The target was acyl carrier protein from Pentapetalae.

Target sequence: MGSYEAAMYSKTGGSQNYNQRRLIGVAFTQVFRRHFSEEVSGSFLDKSEVTDRVINCVKNFQKVDPSKVTPNAHFQNDLGLDSLDTVEVVMALEEEFGFEIPDNEADKINSINLAVDFIASHPQAK

Starting nanobody, numbered sequentially along the chain: QVQLVETGGGLVQAGGSLRLSCAASGNIHRFHRMGWYRQAPGKQRELVAAILGESTTGYADSVQGRFTISRDNAKNAVYLQMNSLTPEDTAVYFCNARTFRGGSYSDIEDYWGQGTQVTVSS

The predicted pose of the binder on its target:
Amino acid sequence: MGSYEAAMYSKTGGSQNYNQRRLIGVAFTQVFRRHFSEEVSGSFLDKSEVTDRVINCVKNFQKVDPSKVTPNAHFQNDLGLDSLDTVEVVMALEEEFGFEIPDNEADKINSINLAVDFIASHPQAK
Amino acid sequence: QVQLVETGGGLVQAGGSLRLSCAASGNIHRFHRMGWYRQAPGKQRELVAAILGESTTGYADSVQGRFTISRDNAKNAVYLQMNSLTPEDTAVYFCNARTFRGGSYSDIEDYWGQGTQVTVSS
């Protein structure tokens, strides 16, 4: 079973972030994770930092053209993401920022700026 | 130590329905996210449904409107109601559950069931 629970690899091809297609989140956390380590204990993250990290999370989706990921991009209208992709984006954001997004808020997050506004207002985001 | 066990697969006529169940054993307190994948012969495993909570779900286009994912957090269980089945739905169905704790890098533990065969005859 090992090889096919890893079938999310997309052939383990090196050019795609194949592991990210499944429940995205692994690769992009490595670049930006160090910036907020001082903001523990309920401090809010800086909104510009949150924006950069959200954009990078979304850029790692394989069907997304990275050049279209702007601070106001809509997941569906601008990036072509469907309902399953949107669930995967929410999961990737939870992984990136280290907290669980409540269901009622997850339903509202359909664009970069909405994700940023929610995450930046959440003191448990890391 | 944690095991996911799928049940509810089987042979069904086209147009019929099946309900898959997946339950966790072991000492995981709660999975954060759950989903169902399938793998047809000669194809790669694909995500068909995922659930964040009772109101936040996603479905692949090929199953939208026919499949419904739900979960029972008290039982650490996830379900897939499959209606209007067609032979193209024939596959091994795997449940997946994920936990993570940190936000600085991937601390993902993906748990997979062994799979349950769904066969839809024409």

All structures and outcomes here were computed predictions, with none tested experimentally.

## Round 1

Modeling suggested that, upon p.Glu54Tyr, the binder retained its affinity for the target. This CDR2 position hydrogen-bonded to target Asp103 through its backbone before and after, which probably explained the tolerance. The substitution was not kept.

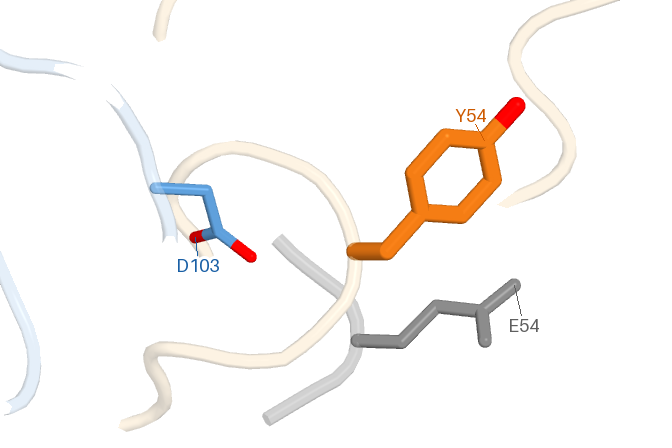
p.Glu54Tyr near target Asp103, with the old binder overlaid on the new pose (old side chain gray, new orange, target residues blue). Throughout, dashed lines are the polar contacts of just the one model drawn; the discussion ignores those that don't recur across predictions.

## Round 2

Applied to the starting design, p.Ala50Pro, p.Gly102Val, p.Tyr105Phe and p.Ser106Val were predicted to be binding-neutral. In a shifted pose, binder Pro50 settled against target Leu84 and Val87. In CDR3, Val106 met target Gly98, while position 102 lost its faint contact there. The added packing brought no clear advantage, and the starting design stayed.

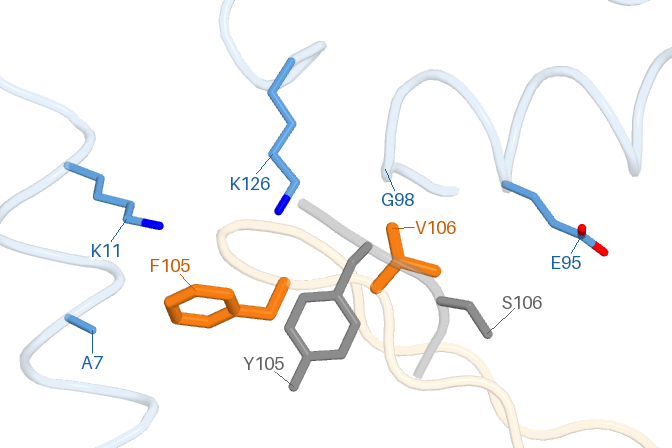
p.Tyr105Phe and p.Ser106Val near target Glu95, Gly98 and Lys126, with the old binder overlaid on the new pose.

## Round 3

For predicted binding, p.His32Arg in CDR1 was highly beneficial. Histidine had only grazed target Glu100. With the pose shifted, arginine formed salt bridges to target Glu94, Glu100 and Asp103, lay against Met91 and hydrogen-bonded to the Ile101 backbone. Its reach and positive charge likely suited this acidic cluster. This became the best design so far.

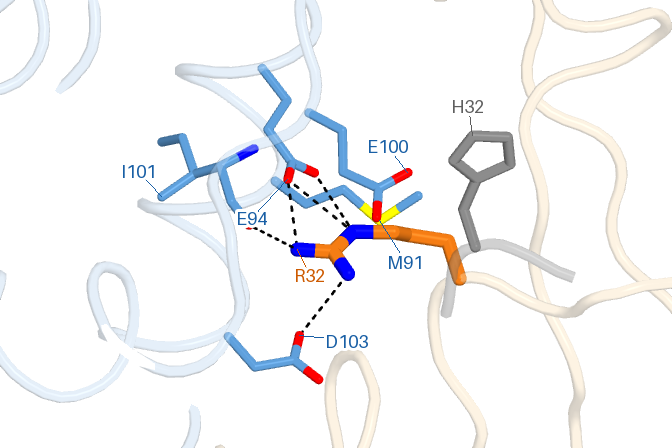
p.His32Arg among target Met91, Glu94, Glu100, Ile101 and Asp103.

## Round 4

The predicted binding outlook for p.Ser55Gly in CDR2 was negative. Glycine gained a backbone hydrogen bond to target Asp103, but the pose moved, separating binder Leu52 from target Val90 and binder Phe100 from target Met91. That loss may have outweighed new packing elsewhere. Serine stayed.

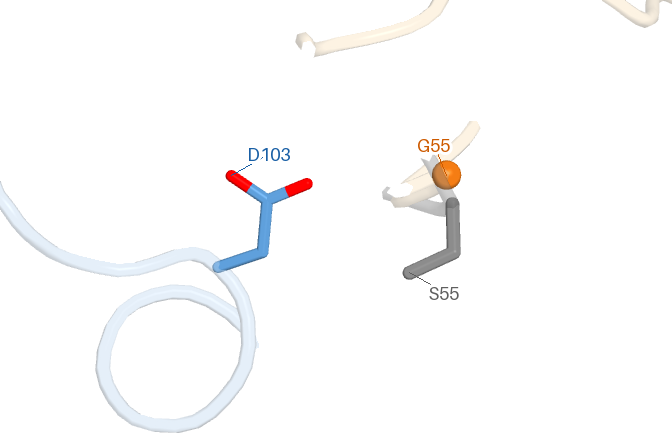
p.Ser55Gly beside target Asp103, with the old binder overlaid on the new pose.

## Round 5

Together, p.Ala50Asp, p.Thr57Leu and p.Tyr105Glu were predicted to hurt binding severely and were discarded. No reliable pose emerged. Binder Tyr105 had rested on target Gly98, Phe99 and Glu100, where glutamate might be repelled, while binder Asp50 would put a charge near the target's nonpolar Leu84 and Val87.

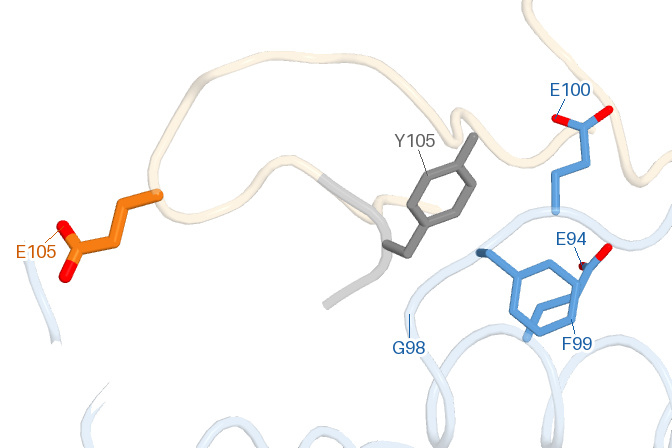
p.Tyr105Glu overlaid on the earlier pose, near target Gly98, Phe99 and Glu100.

## Round 6

Modeling suggested that, upon p.Arg32Asp, p.Thr56Asn, p.Tyr59His and p.Phe100Gln, the binder lost much of its affinity. The variant could not be placed confidently and was dropped. Reversing binder Arg32's charge was a plausible cause, though Phe100's packing against target Met91, Glu94 and Glu95 was also at stake.

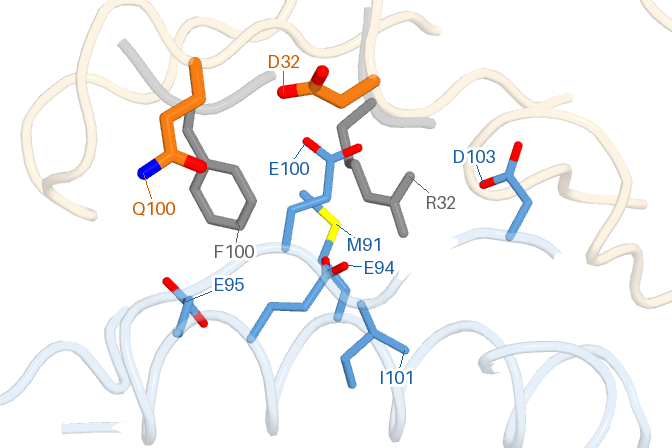
p.Arg32Asp and p.Phe100Gln overlaid on the earlier pose, near target Met91, Glu94 and Glu100.

## Round 7

Applied to the best design so far, p.Arg32Leu, p.Thr56His, p.Thr57Gln and p.Gly58Trp strongly disfavored predicted binding and were rejected. The pose became uncertain. Leucine could not supply binder Arg32's salt bridges, and tryptophan may have crowded target Ser83, Leu84 and Val87.

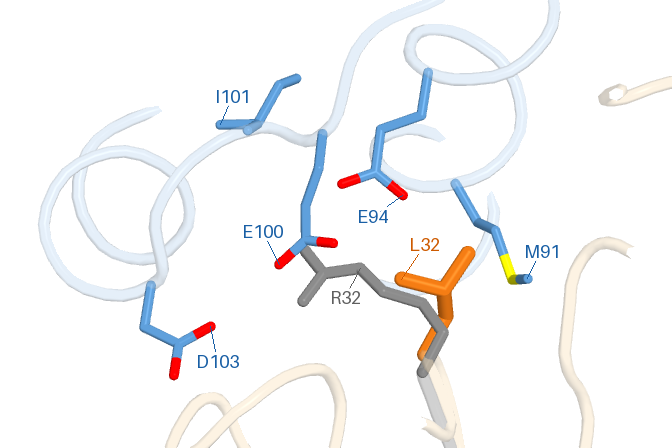
p.Arg32Leu overlaid on the earlier pose, near target Glu94, Glu100 and Asp103.

## Round 8

As far as modeled binding went, p.Arg32Asp alone was severely detrimental. This single substitution was enough to leave no dependable pose, probably by turning attraction to target Glu94, Glu100 and Asp103 into repulsion. The binder kept Arg32.

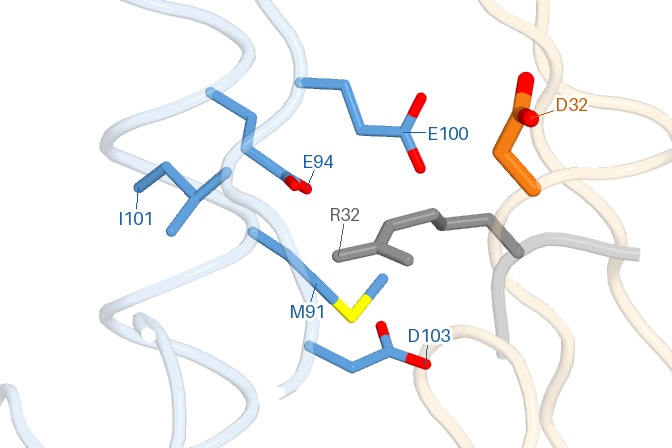
p.Arg32Asp with target Glu94, Glu100 and Asp103.

## Round 9

The computed binding outlook for p.Ser55Thr, p.Tyr59Gly, p.Arg98Lys and p.Ser104Asp was positive. Binder Thr55 hydrogen-bonded to target Asp103 through both backbone and side chain, where serine had hardly reached. Binder Gly59 preserved the backbone bond to target Ser83, and framework Asp61 gained one to target Asp82.

In CDR3, Lys98 stayed against target Met91 but lacked arginine's salt bridge to Glu88, and binder Asp104 had no stable partner. The new hydrogen bonds may have driven the gain, and all four substitutions were carried forward.

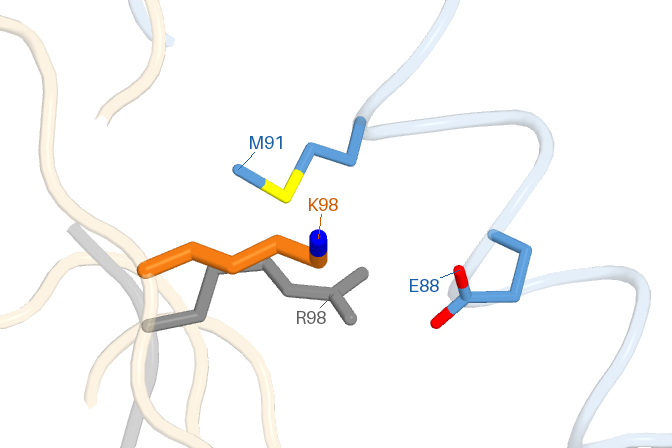
p.Arg98Lys near target Glu88 and Met91.

## Round 10

Combining p.Leu52Arg, p.Glu54Arg, p.Gly59Phe and p.Tyr105Trp was predicted to hurt binding greatly. Binder Arg52 formed salt bridges to target Glu94 and Asp103 but gave up leucine's contact with Met91. Binder positions 54 and 55 also lost their hydrogen bonds to target Asp103. Extra positive charge apparently could not compensate for disturbing CDR2, and the set was dropped.

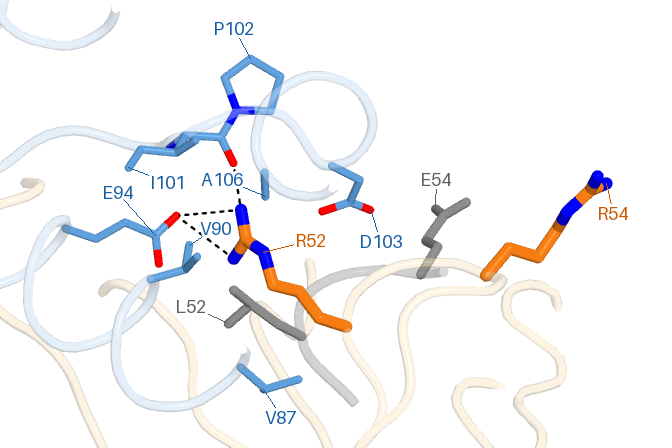
p.Leu52Arg and p.Glu54Arg near target Val90, Glu94 and Asp103.

## Round 11

Modeling suggested that, with p.Thr55Asp, p.Gly59Leu, p.Phe100Leu and p.Tyr105His, the binder retained its affinity. Binder Leu100 lay against target Glu94, Glu95 and Glu100 instead of Met91. That may have offset the lost packing at binder position 105 and Asp55's closeness to the like-charged target Asp103. None was kept.

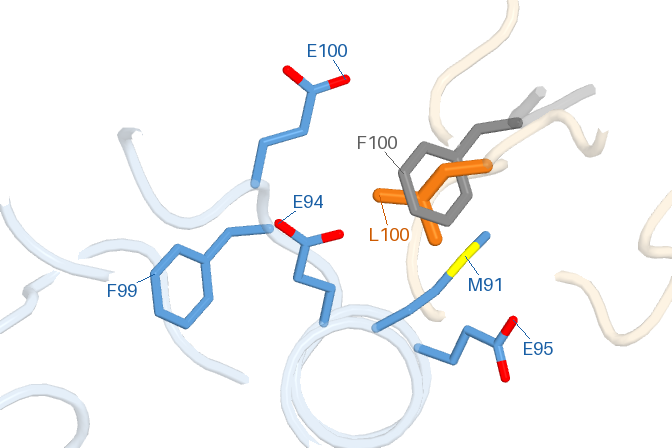
p.Phe100Leu among target Met91, Glu94, Glu95 and Glu100.

## Round 12

Applied to the best design so far, p.Thr56His, p.Asp104Ser and p.Ile108Gly were predicted to favor binding. Binder His56 kept threonine's hydrogen bond to target Asp107 and added packing against Val87, Asp103 and Ala106, suggesting that its ring filled the site better.

In CDR3, the restored Ser104 hydrogen-bonded to target Glu95, a more natural partner for a hydroxyl than for another acid. Binder Gly108 gave up isoleucine's contacts with target Met91 and Glu95, perhaps letting the loop resettle. All three were carried forward, their separate contributions unresolved.

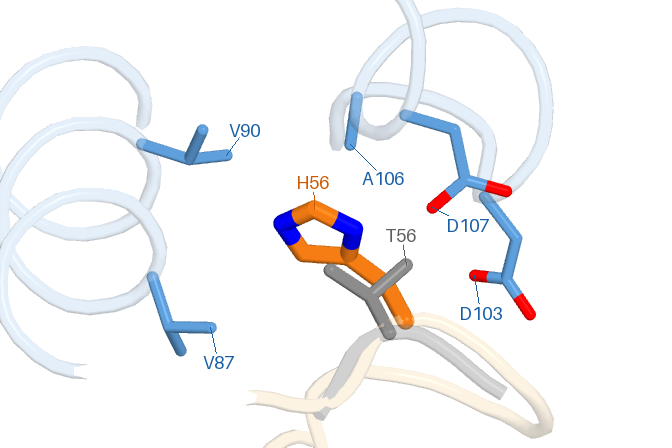
p.Thr56His among target Val87, Asp103, Ala106 and Asp107.

## Round 13

For modeled binding, p.His56Ile, p.Lys98Arg, p.Ser104Asp and p.Ser106His were strongly detrimental. The pose shifted, and binder Ile56 still packed but lacked the hydrogen bond to target Asp107. Replacing the CDR3 serines removed their bonds to target Glu95, which a new salt bridge from binder Arg98 apparently could not make up for. The set was discarded.

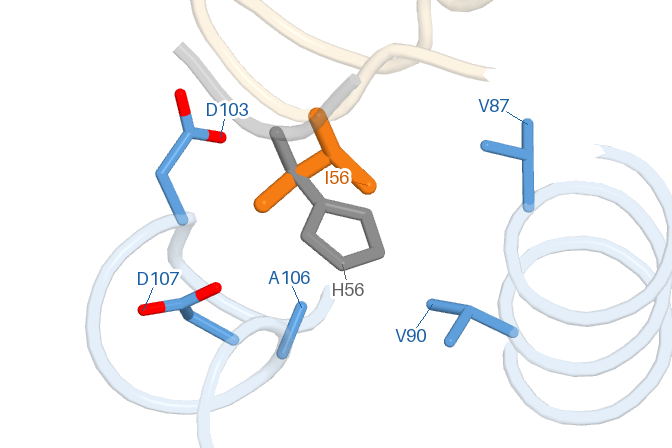
p.His56Ile near target Asp103, Ala106 and Asp107.

## Round 14

The predicted binding outlook for p.Ala50Ile, p.Gly53Pro, p.Gly59Ser and p.Tyr105Phe was very negative, and they were not kept. Without a trustworthy pose, contacts could not explain the result. Rigid proline may have distorted CDR2, or isoleucine may have crowded target Leu84 and Val87. Phenylalanine also lacked tyrosine's hydroxyl for bonding to target Glu94.

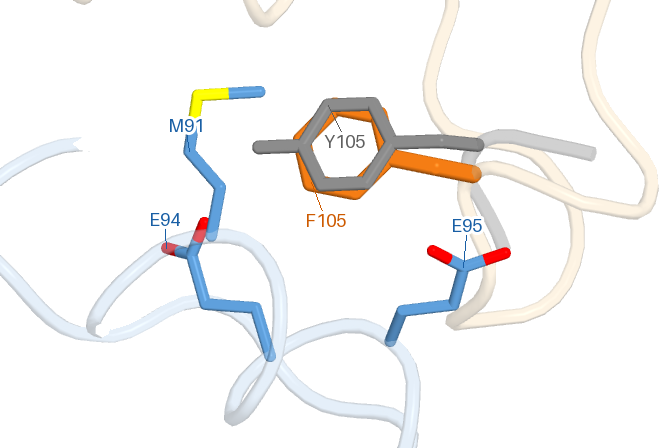
p.Tyr105Phe near target Met91, Glu94 and Glu95.

## Round 15

Together, p.Ala50Ser, p.Leu52Tyr, p.Thr55Ile and p.Ser104Asn hurt predicted binding badly and were rejected. Binder Tyr52 gained a hydrogen bond to target Glu94, but its bulk may have contributed to a shift in pose. Binder positions 55, 56, 59 and 104 lost hydrogen bonds to target Asp103, Asp107, Ser83 and Glu95, respectively.

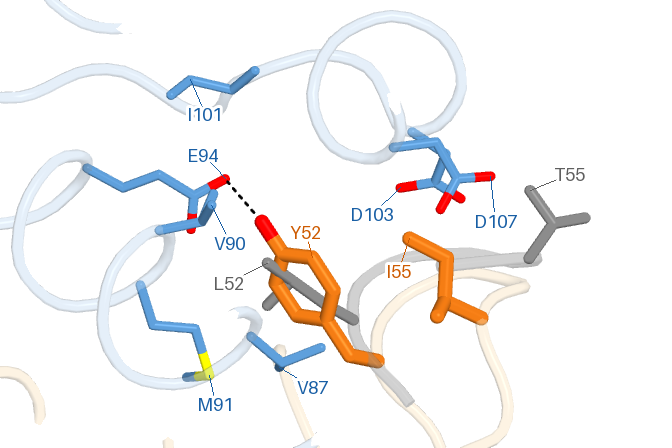
p.Leu52Tyr and p.Thr55Ile near target Val90, Glu94, Asp103 and Asp107.

## Round 16

Modeling suggested that, upon p.Tyr105Phe alone, the binder retained its affinity. Phenylalanine lost the hydrogen bond to target Glu94 but preserved the packing on Met91 and Glu95 and the backbone bond to Glu95. The hydroxyl thus seemed dispensable, implicating the CDR2 substitutions in round 14. The best design so far was unchanged.

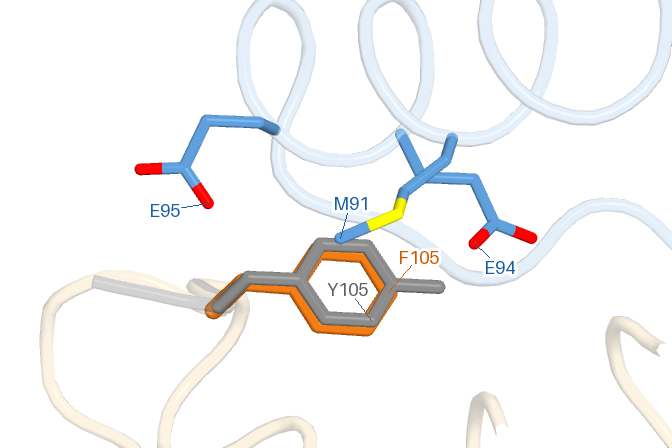
p.Tyr105Phe beside target Met91, Glu94 and Glu95.

## Round 17

Applied together, p.Arg32Asn, p.His56Pro and p.Ser106His were predicted to disfavor binding sharply and were dropped. No convincing pose remained. Each replaced a side chain bonded to an acidic target residue (Glu94 and Glu100 for arginine, Asp107 for histidine, Glu95 for serine), so all three CDRs may have lost their hold.

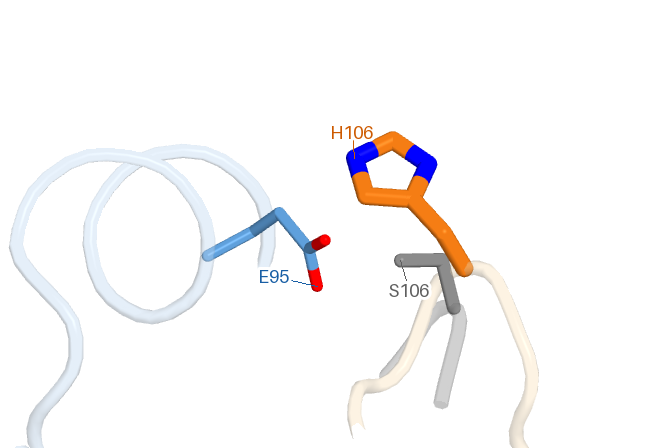
p.Ser106His overlaid on the earlier pose, beside target Glu95.

## What the predictions favored

The best design overall came from round 12 and carried p.His32Arg, p.Ser55Thr, p.Thr56His, p.Tyr59Gly, p.Arg98Lys and p.Ile108Gly. It was predicted to bind far better than the start, with a confidently modeled interface.

Final sequence: QVQLVETGGGLVQAGGSLRLSCAASGNIHRFRRMGWYRQAPGKQRELVAAILGETHTGGADSVQGRFTISRDNAKNAVYLQMNSLTPEDTAVYFCNAKTFRGGSYSDGEDYWGQGTQVTVSS

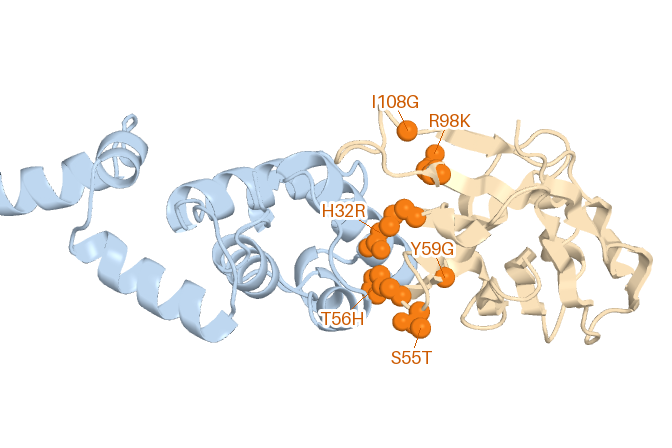
The final complex, with the target pale blue, the binder pale orange and side chains differing from the start as orange spheres.

The predictions favored a binder that covered the target's nonpolar helical patch and bonded to the acids around it. The clearest preference was a long, positive side chain at binder position 32, facing target Glu94 and Glu100, with binder Arg33 pairing with target Glu88. The binder's hydrophobic Leu47 and Leu52 covered target Leu84, Val90 and Met91.

Hydrogen-bonding side chains appeared to suit binder positions 55 and 56, opposite target Asp103 and Asp107, and positions 104 and 106, opposite target Glu95, though that evidence came mostly from combined substitutions. Either tyrosine or phenylalanine served at binder position 105, while positions 54 and 59 bonded through the backbone and allowed some variety.

The predictions argued most directly against an acid at binder position 32 and glycine at 55. Combinations that removed Arg32, enlarged Leu52 or put proline at 53 or 56 also fared poorly, even when they added salt bridges or packing.